User: How does an antibody grip a polar protein surface, where acidic side chains, asparagines and exposed backbone are already well served by water? The target is the isomaltosyltransferase CtsY from Sporosarcina globispora, and the binder is an Fv.

Target: VEYEAEFGVQSGVSTNTNHAGYTGTGFVDGFETLGDNVAFDVSVKAAGTYTMKVRYSSGAGNGSRAIYVNNTKVTDLALPQTTSWDTWGTATFSVSLSTGLNTVKVSYDGTSSLGINFDNIAIV

Starting Fv: VH: EVQLVESGGGLVQPGRSLRLSCAASGFTFDDYAIHWVRLAPGKGLEWVSGISEDSGSIGYADSVKGRFTISRDNAKNSLYLQMNSLRAEDTALYYCAKDRWFRKESYAFDVWGQGTTVTVSS VL: QSVVTQPPSASGSLGQSVTISCTGTSSDVGGYNYVSWYQQHPGKAPKLMIWKVSKRPSGVPDRFSGSKSGNTASLTVSGLQAEDEADYYCSSDAGSNLVFGGGTKLTVL

Here is the predicted structure of the unmutated complex.
Amino acid sequence: VEYEAEFGVQSGVSTNTNHAGYTGTGFVDGFETLGDNVAFDVSVKAAGTYTMKVRYSSGAGNGSRAIYVNNTKVTDLALPQTTSWDTWGTATFSVSLSTGLNTVKVSYDGTSSLGINFDNIAIV
Amino acid sequence: EVQLVESGGGLVQPGRSLRLSCAASGFTFDDYAIHWVRLAPGKGLEWVSGISEDSGSIGYADSVKGRFTISRDNAKNSLYLQMNSLRAEDTALYYCAKDRWFRKESYAFDVWGQGTTVTVSS
Amino acid sequence: QSVVTQPPSASGSLGQSVTISCTGTSSDVGGYNYVSWYQQHPGKAPKLMIWKVSKRPSGVPDRFSGSKSGNTASLTVSGLQAEDEADYYCSSDAGSNLVFGGGTKLTVL
Repeated sequence: VEYEAEFGVQSGVSTNTNHAGYTGTGFVDGFETLGDNVAFDVSVKAAGTYTMKVRYSSGAGNGSRAIYVNNTKVTDLALPQTTSWDTWGTATFSVSLSTGLNTVKVSYDGTSSLGINFDNIAIV
Repeated sequence: EVQLVESGGGLVQPGRSLRLSCAASGFTFDDYAIHWVRLAPGKGLEWVSGISEDSGSIGYADSVKGRFTISRDNAKNSLYLQMNSLRAEDTALYYCAKDRWFRKESYAFDVWGQGTTVTVSS
Repeated sequence: QSVVTQPPSASGSLGQSVTISCTGTSSDVGGYNYVSWYQQHPGKAPKLMIWKVSKRPSGVPDRFSGSKSGNTASLTVSGLQAEDEADYYCSSDAGSNLVFGGGTKLTVL
């Protein structure tokens, strides 16, 4: 299931379309201030380990974003540099989710680095 | 302490060339895009050109495309604008301006120089 | 030639509020959240007052605020002071280039 960043709950960030190759109606950028984030309501039928895929662009270098599940930080996700701001990568990691509704955030916190363009997440 | 200083302006005849320079200090020059913006009498501010930190992305306003060339020398902390085939409408105060974001365009210019004047007149 | 439109002048009394508009199209102001506002006093370089529609850089008083609705961005200056008398320019990402508005001369009465 894909969750488009532009349809998540945005705090301190905004939807834009000034780079090519995004899915849906745009991508999210403007991560600058601590606590800037996009949040998603992710519902799963069974508790367990899922694969989370983050589609992003990081033209300035190797970036990172903190991932929170239900207000608990679960990782600092590496976002390796992409060839350009119009080139998109996928960062993948394992995430534990509870049965039913989970709040998943992609956040700029004290360990996060660089600007990124954030396109979507997928839970599989 | 973050500064941009423009130079190279002057009076030139139409059809001639002029090269502007912008010297940067107080920040890591090769981490930021830099732009030329001009202020013309009666016309206000106009974006002229921008160049990414590594010169990999360059843009020009339609009014100057094909006549002006932006470049940078990161070893010298310097930005340049080569202006060829100058026209009367190129008369303006030319500023260099630093983009706010580290190695990403924001098109928000947080540091400006004081400008250098170009007058194109016969 | 395609620029965003600002009123050429605006005025307000000391202590009042004034709003300056910046109207473009869906290809610039309406299409991107990269709208900035600059203040310029005579003989001085422009100063960034607002960026990304509504963000205020450190050192800019909170009486300066920005917003956008549709294709129109707005700068609101509340609690007007004499030093607010200046030229104000908006700018917007336009996809492949950047466009400025024509500027608004703000007079404080």

Reply: It has to replace the hydrogen bonds of the water it displaces and cover what nonpolar surface it can find. All structures and outcomes here are predictions from modeled complexes, not measurements. Numbering runs sequentially along each chain rather than by an antibody scheme.

User: The first round is light-chain Trp51Tyr, in the framework. What happens?

Reply: The starting Fv has no reliable placement on the target, so the tryptophan's contacts are unknown. The edit is computed to be about neutral, and the start remains the current lead. The tyrosine only grazes target Glu32.

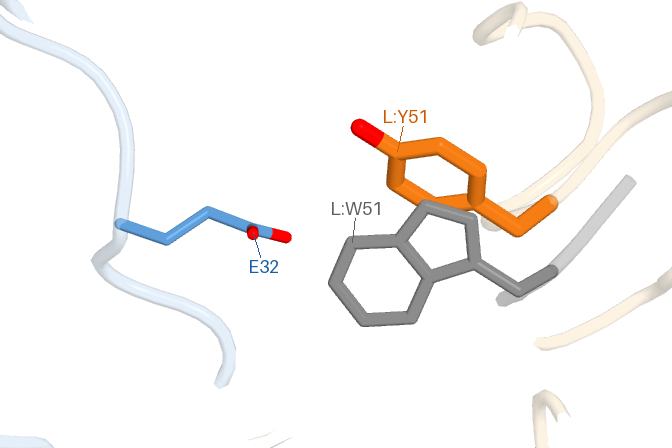
Light-chain Trp51Tyr beside target Glu32, with the old side chain gray, the new one orange and the target blue. Each close-up shows one of several predicted models, with close polar atoms joined by dashes; only those that persist from model to model count as bonds in the text.

User: What about light-chain Asn33Leu, in CDR-L1?

Reply: The asparagine's partners are likewise unknown. This edit is computed to be probably unfavorable and is dropped. The complex stays uncertain, so contacts offer no explanation.

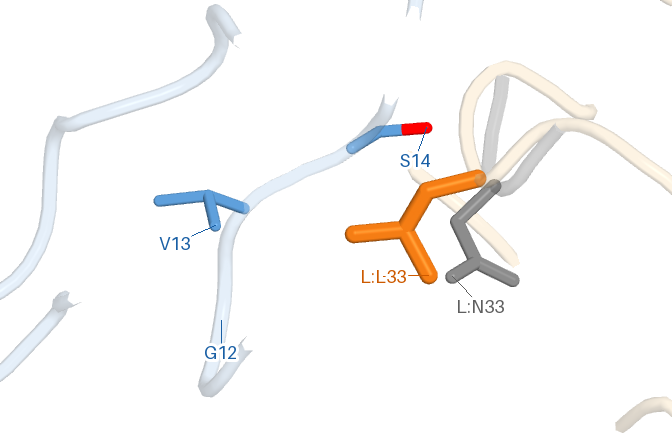
Light-chain Asn33Leu near target Gly12, Val13 and Ser14, with the old binder laid onto the new pose.

User: And light-chain Trp51Phe?

Reply: Again, the tryptophan has no dependable contacts. Phenylalanine is expected to help, and this variant becomes the current lead. Its ring just brushes target Glu32, as tyrosine's does. The position may prefer a smaller ring without a polar group, but such slight contact cannot settle that.

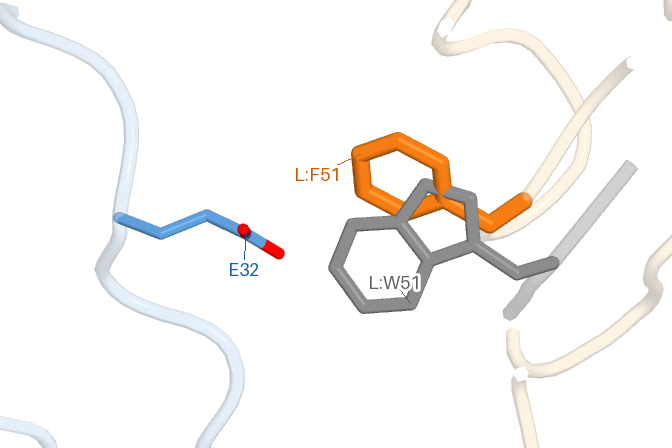
Light-chain Trp51Phe beside target Glu32.

User: How does heavy-chain Tyr107Thr fare?

Reply: This CDR-H3 tyrosine makes only glancing contact with target Asn18. Replacing it is expected to hurt greatly, so it stays. With threonine, the Fv has no clear placement. The lost contact hardly explains that; perhaps the ring supports the loop or the pairing of the antibody's chains.

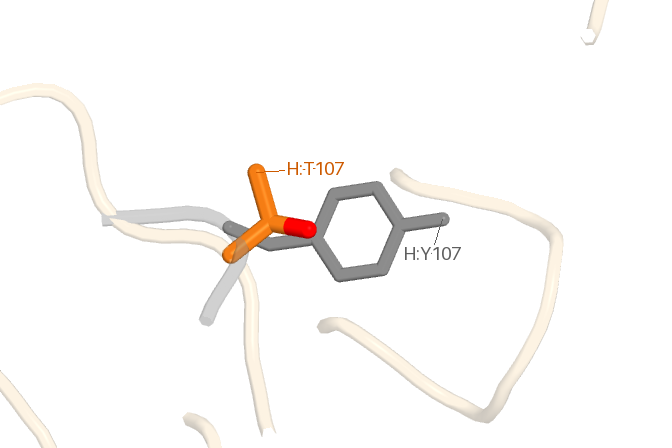
Heavy-chain Tyr107Thr, with the old binder laid onto the new pose and no target residue close enough to draw.

User: What does heavy-chain Phe102Leu do?

Reply: The phenylalanine, also in CDR-H3, rests against target Ala60 and Leu114. The edit is computed to be strongly unfavorable and is discarded. No trustworthy complex emerges. Leucine is still hydrophobic, so this nonpolar patch seems to need the reach or flat face of the ring.

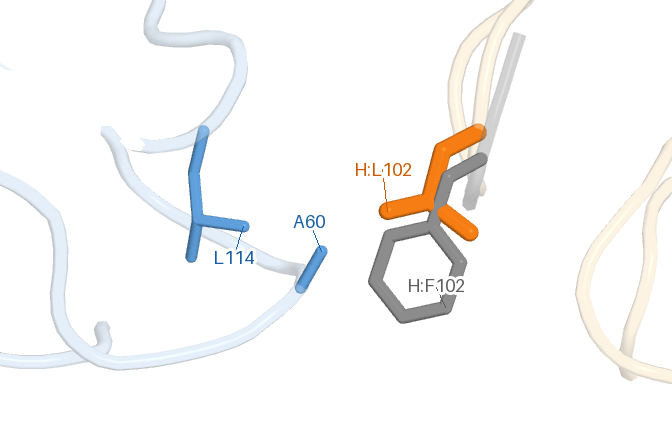
Heavy-chain Phe102Leu with target Ala60 and Leu114.

User: And heavy-chain Lys104Gln, in the same loop?

Reply: The lysine lies against target Asp29, Trp85 and Gly115, forming a salt bridge with Asp29 and a hydrogen bond to Asn117. Glutamine is expected to hurt badly, and the current lead stands. The variant's position on the target is uncertain. Glutamine can hydrogen bond but is shorter and neutral, which suggests that delivering a positive charge to Asp29 matters.

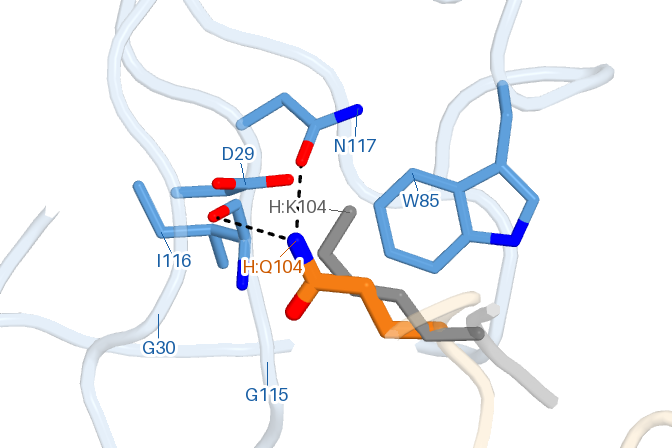
Heavy-chain Lys104Gln among target residues including Asp29, Trp85, Gly115 and Asn117.

User: What about heavy-chain Trp101Phe?

Reply: This CDR-H3 tryptophan covers target Gly30 and Glu32. The swap is computed to be highly unfavorable and is not kept. New contacts cannot be assigned with confidence. Phenylalanine lacks both the breadth of the indole and its hydrogen-bond donor, and either could matter beside a glycine and a carboxylate.

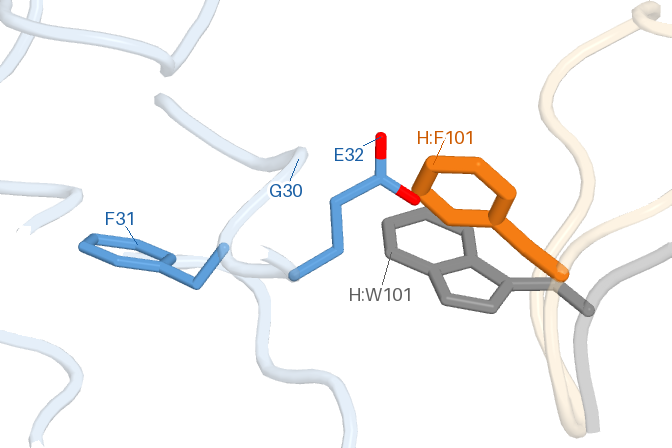
Heavy-chain Trp101Phe with target Gly30, Phe31 and Glu32.

User: The next round pairs heavy-chain Glu53Met with light-chain Tyr34Phe. What follows?

Reply: The glutamate, in CDR-H2, scarcely reaches target Trp85. The tyrosine, in CDR-L1, sits against target Ser14 and Asp29 and hydrogen bonds to Asp29 and the Gly30 backbone. Together the edits are expected to hurt severely, so neither is carried forward. The Fv no longer docks convincingly. Losing the tyrosine hydroxyl is a plausible cause, but its effect cannot be separated from the methionine's.

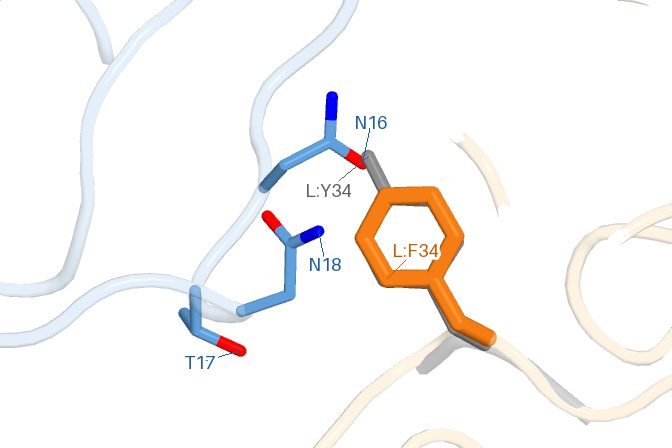
Light-chain Tyr34Phe near target Asn16, Thr17 and Asn18, with the old binder laid onto the new pose.

User: And heavy-chain Glu53Trp together with light-chain Lys52Tyr?

Reply: The glutamate again just skims target Trp85. The lysine, in CDR-L2, lies against target Gly30 and Glu32, forms a salt bridge with Glu32, and hydrogen bonds to the Gly12 and Gly30 backbones. This pair is computed to be strongly favorable, and both edits enter the current lead.

The new tryptophan settles against target Trp85. The tyrosine spreads over target Val13, Ser14, Asp29 and Gly30, hydrogen bonding to the backbones of Ser14, Asp29 and Gly30 and to the Asp29 side chain. Elsewhere, light-chain Tyr32 meets target Asn18, and light-chain Asn33 gains hydrogen bonds with the target's Thr15 backbone and Asn16. Heavy-chain Glu105 lets go of target Asn18 and His19. Added aromatic surface may seat the Fv better, though neither edit can be credited alone.

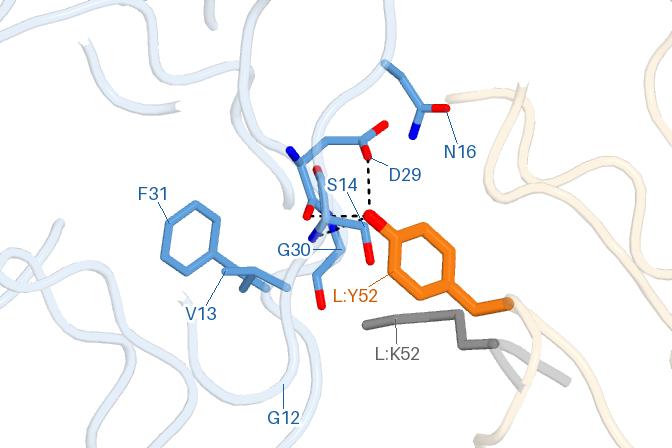
Light-chain Lys52Tyr among target residues including Val13, Ser14, Asp29 and Gly30.

User: How about light-chain Tyr34Asn?

Reply: In the current lead, this tyrosine lies against target Asn16, Asn18 and Asp29 and hydrogen bonds to each. The edit is expected to hurt, so tyrosine is retained. Asparagine keeps the bonds to Asn16 and Asn18 but loses the packing and the link to Asp29. Contacts also shift around heavy-chain Trp101 and along CDR-L1. The ring probably fills space while carrying its hydroxyl out to the carboxylate.

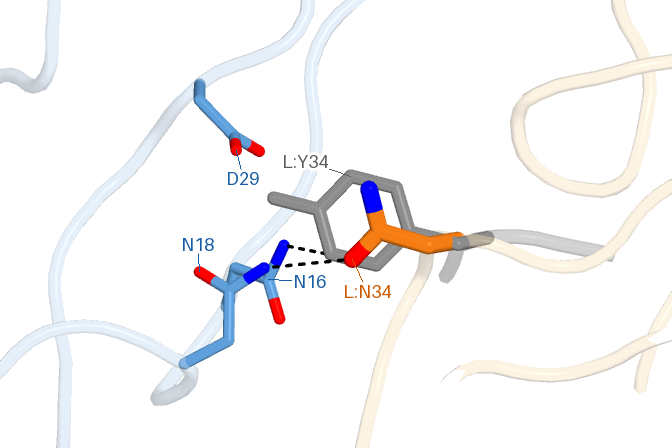
Light-chain Tyr34Asn with target Asn16, Asn18 and Asp29.

User: What comes of light-chain Asp93Tyr, in CDR-L3?

Reply: The aspartate has only marginal contact with target Asn18. Tyrosine is expected to help greatly and joins the current lead. It presses against Asn18, whose flat amide can suit an aromatic face. Removing a negative charge near an acidic target may also contribute.

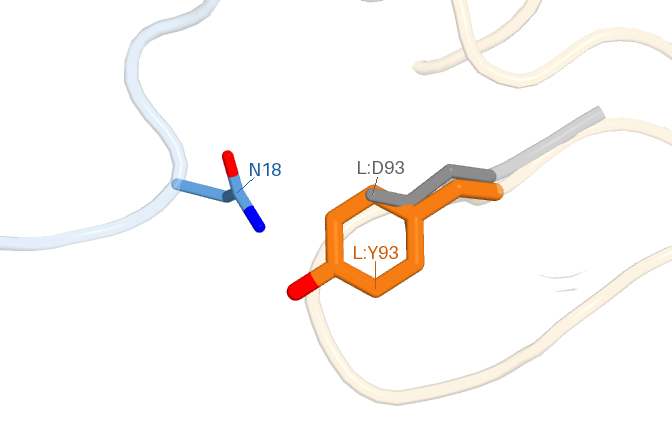
Light-chain Asp93Tyr beside target Asn18.

User: And light-chain Tyr52Asn?

Reply: That tyrosine covers target Val13, Ser14, Asp29 and Gly30, with hydrogen bonds to all but the valine. The edit is computed to make little difference, and the current lead keeps tyrosine. Asparagine merely grazes Gly30, and light-chain Tyr34 loses its bond to target Asn16. Meanwhile, heavy-chain Trp101 gains contact with target Asp29, and light-chain Lys55 hydrogen bonds to target Thr33. Either these gains compensate, or the tyrosine's network contributes less than its appearance suggests.

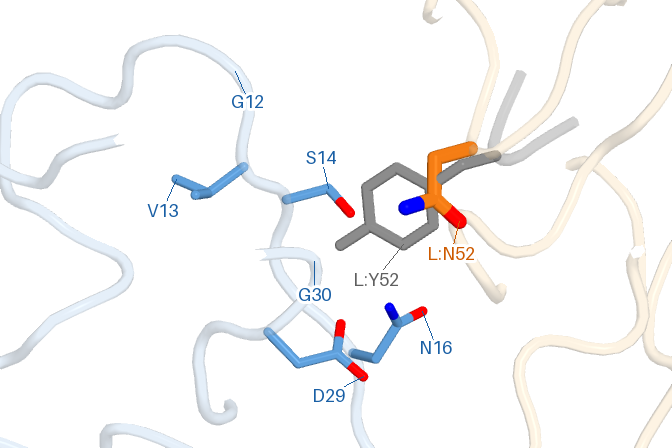
Light-chain Tyr52Asn among target residues including Val13, Ser14, Asp29 and Gly30.

User: What does heavy-chain Arg103Ser do?

Reply: This CDR-H3 arginine leans on target Ala60, and its backbone hydrogen bonds to target Trp85. Serine is computed to be unfavorable and is set aside. Both contacts survive, and heavy-chain Glu105 even regains target Asn18 and His19, so the contacts do not explain the loss. Arginine's charge may complement the acidic target from a distance.

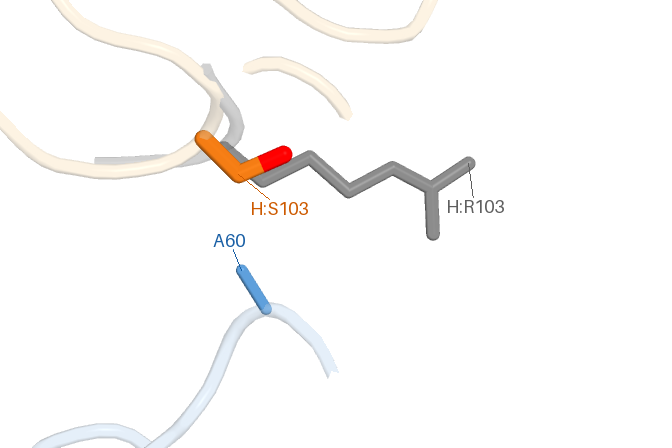
Heavy-chain Arg103Ser beside target Ala60.

User: How does heavy-chain Trp101Gln fare?

Reply: The tryptophan now rests on target Gly30 and hydrogen bonds to Glu32. The edit is expected to hurt, leaving the current lead unchanged. Glutamine preserves the hydrogen bond but gives up Gly30. Heavy-chain Glu105 returns to target Asn18 and His19, while heavy-chain Lys104 and light-chain Tyr34 and Tyr52 each lose some contact. A donor alone seems insufficient; the broad ring may also keep its neighbors seated.

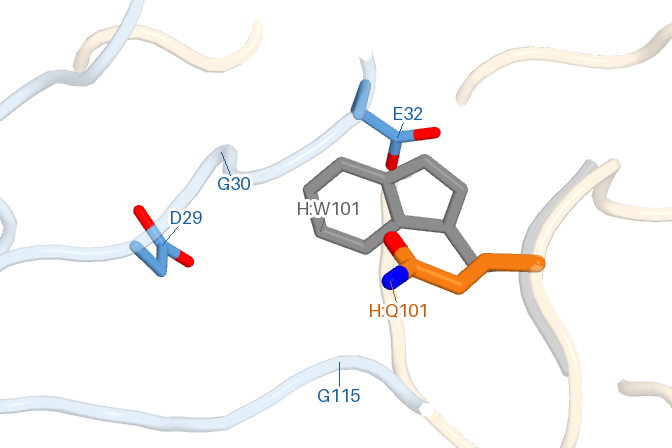
Heavy-chain Trp101Gln with target Asp29, Gly30, Glu32 and Gly115.

User: Which design comes out best overall?

Reply: The one carrying heavy-chain Glu53Trp and light-chain Trp51Phe, Lys52Tyr and Asp93Tyr. It is computed to be far more favorable than the start, with a confidently modeled interface.

Final Fv: VH: EVQLVESGGGLVQPGRSLRLSCAASGFTFDDYAIHWVRLAPGKGLEWVSGISWDSGSIGYADSVKGRFTISRDNAKNSLYLQMNSLRAEDTALYYCAKDRWFRKESYAFDVWGQGTTVTVSS VL: QSVVTQPPSASGSLGQSVTISCTGTSSDVGGYNYVSWYQQHPGKAPKLMIFYVSKRPSGVPDRFSGSKSGNTASLTVSGLQAEDEADYYCSSYAGSNLVFGGGTKLTVL

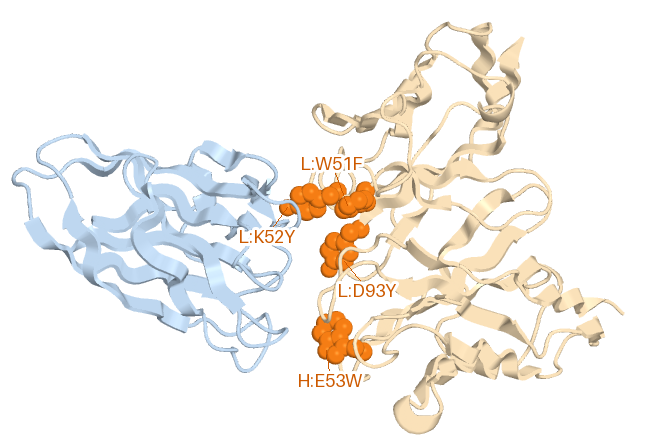
The whole final complex, with the target pale blue, the binder pale orange and the side chains that differ from the start as orange spheres.

User: So what does this target want from a binder?

Reply: The predictions favor an aromatic, positively charged CDR-H3. On the heavy chain, that means Trp101 over target Gly30 and Glu32, Phe102 on target Ala60 and Leu114, and Lys104 paired with target Asp29. Heavy-chain Arg103 and Tyr107 are also preferred, for reasons their contacts leave open.

On the light chain, they favor Tyr34 reaching target Asp29, Tyr93 against target Asn18, and phenylalanine at position 51. Heavy-chain Trp53, on target Trp85, is favored jointly with light-chain Tyr52, although asparagine does about as well at the latter position.

The edits to avoid are those that shrink the CDR-H3 rings or light-chain Tyr34, or that neutralize heavy-chain Arg103 or Lys104. Polar as this surface is, small polar side chains at those positions are expected to hurt, even where a hydrogen bond survives.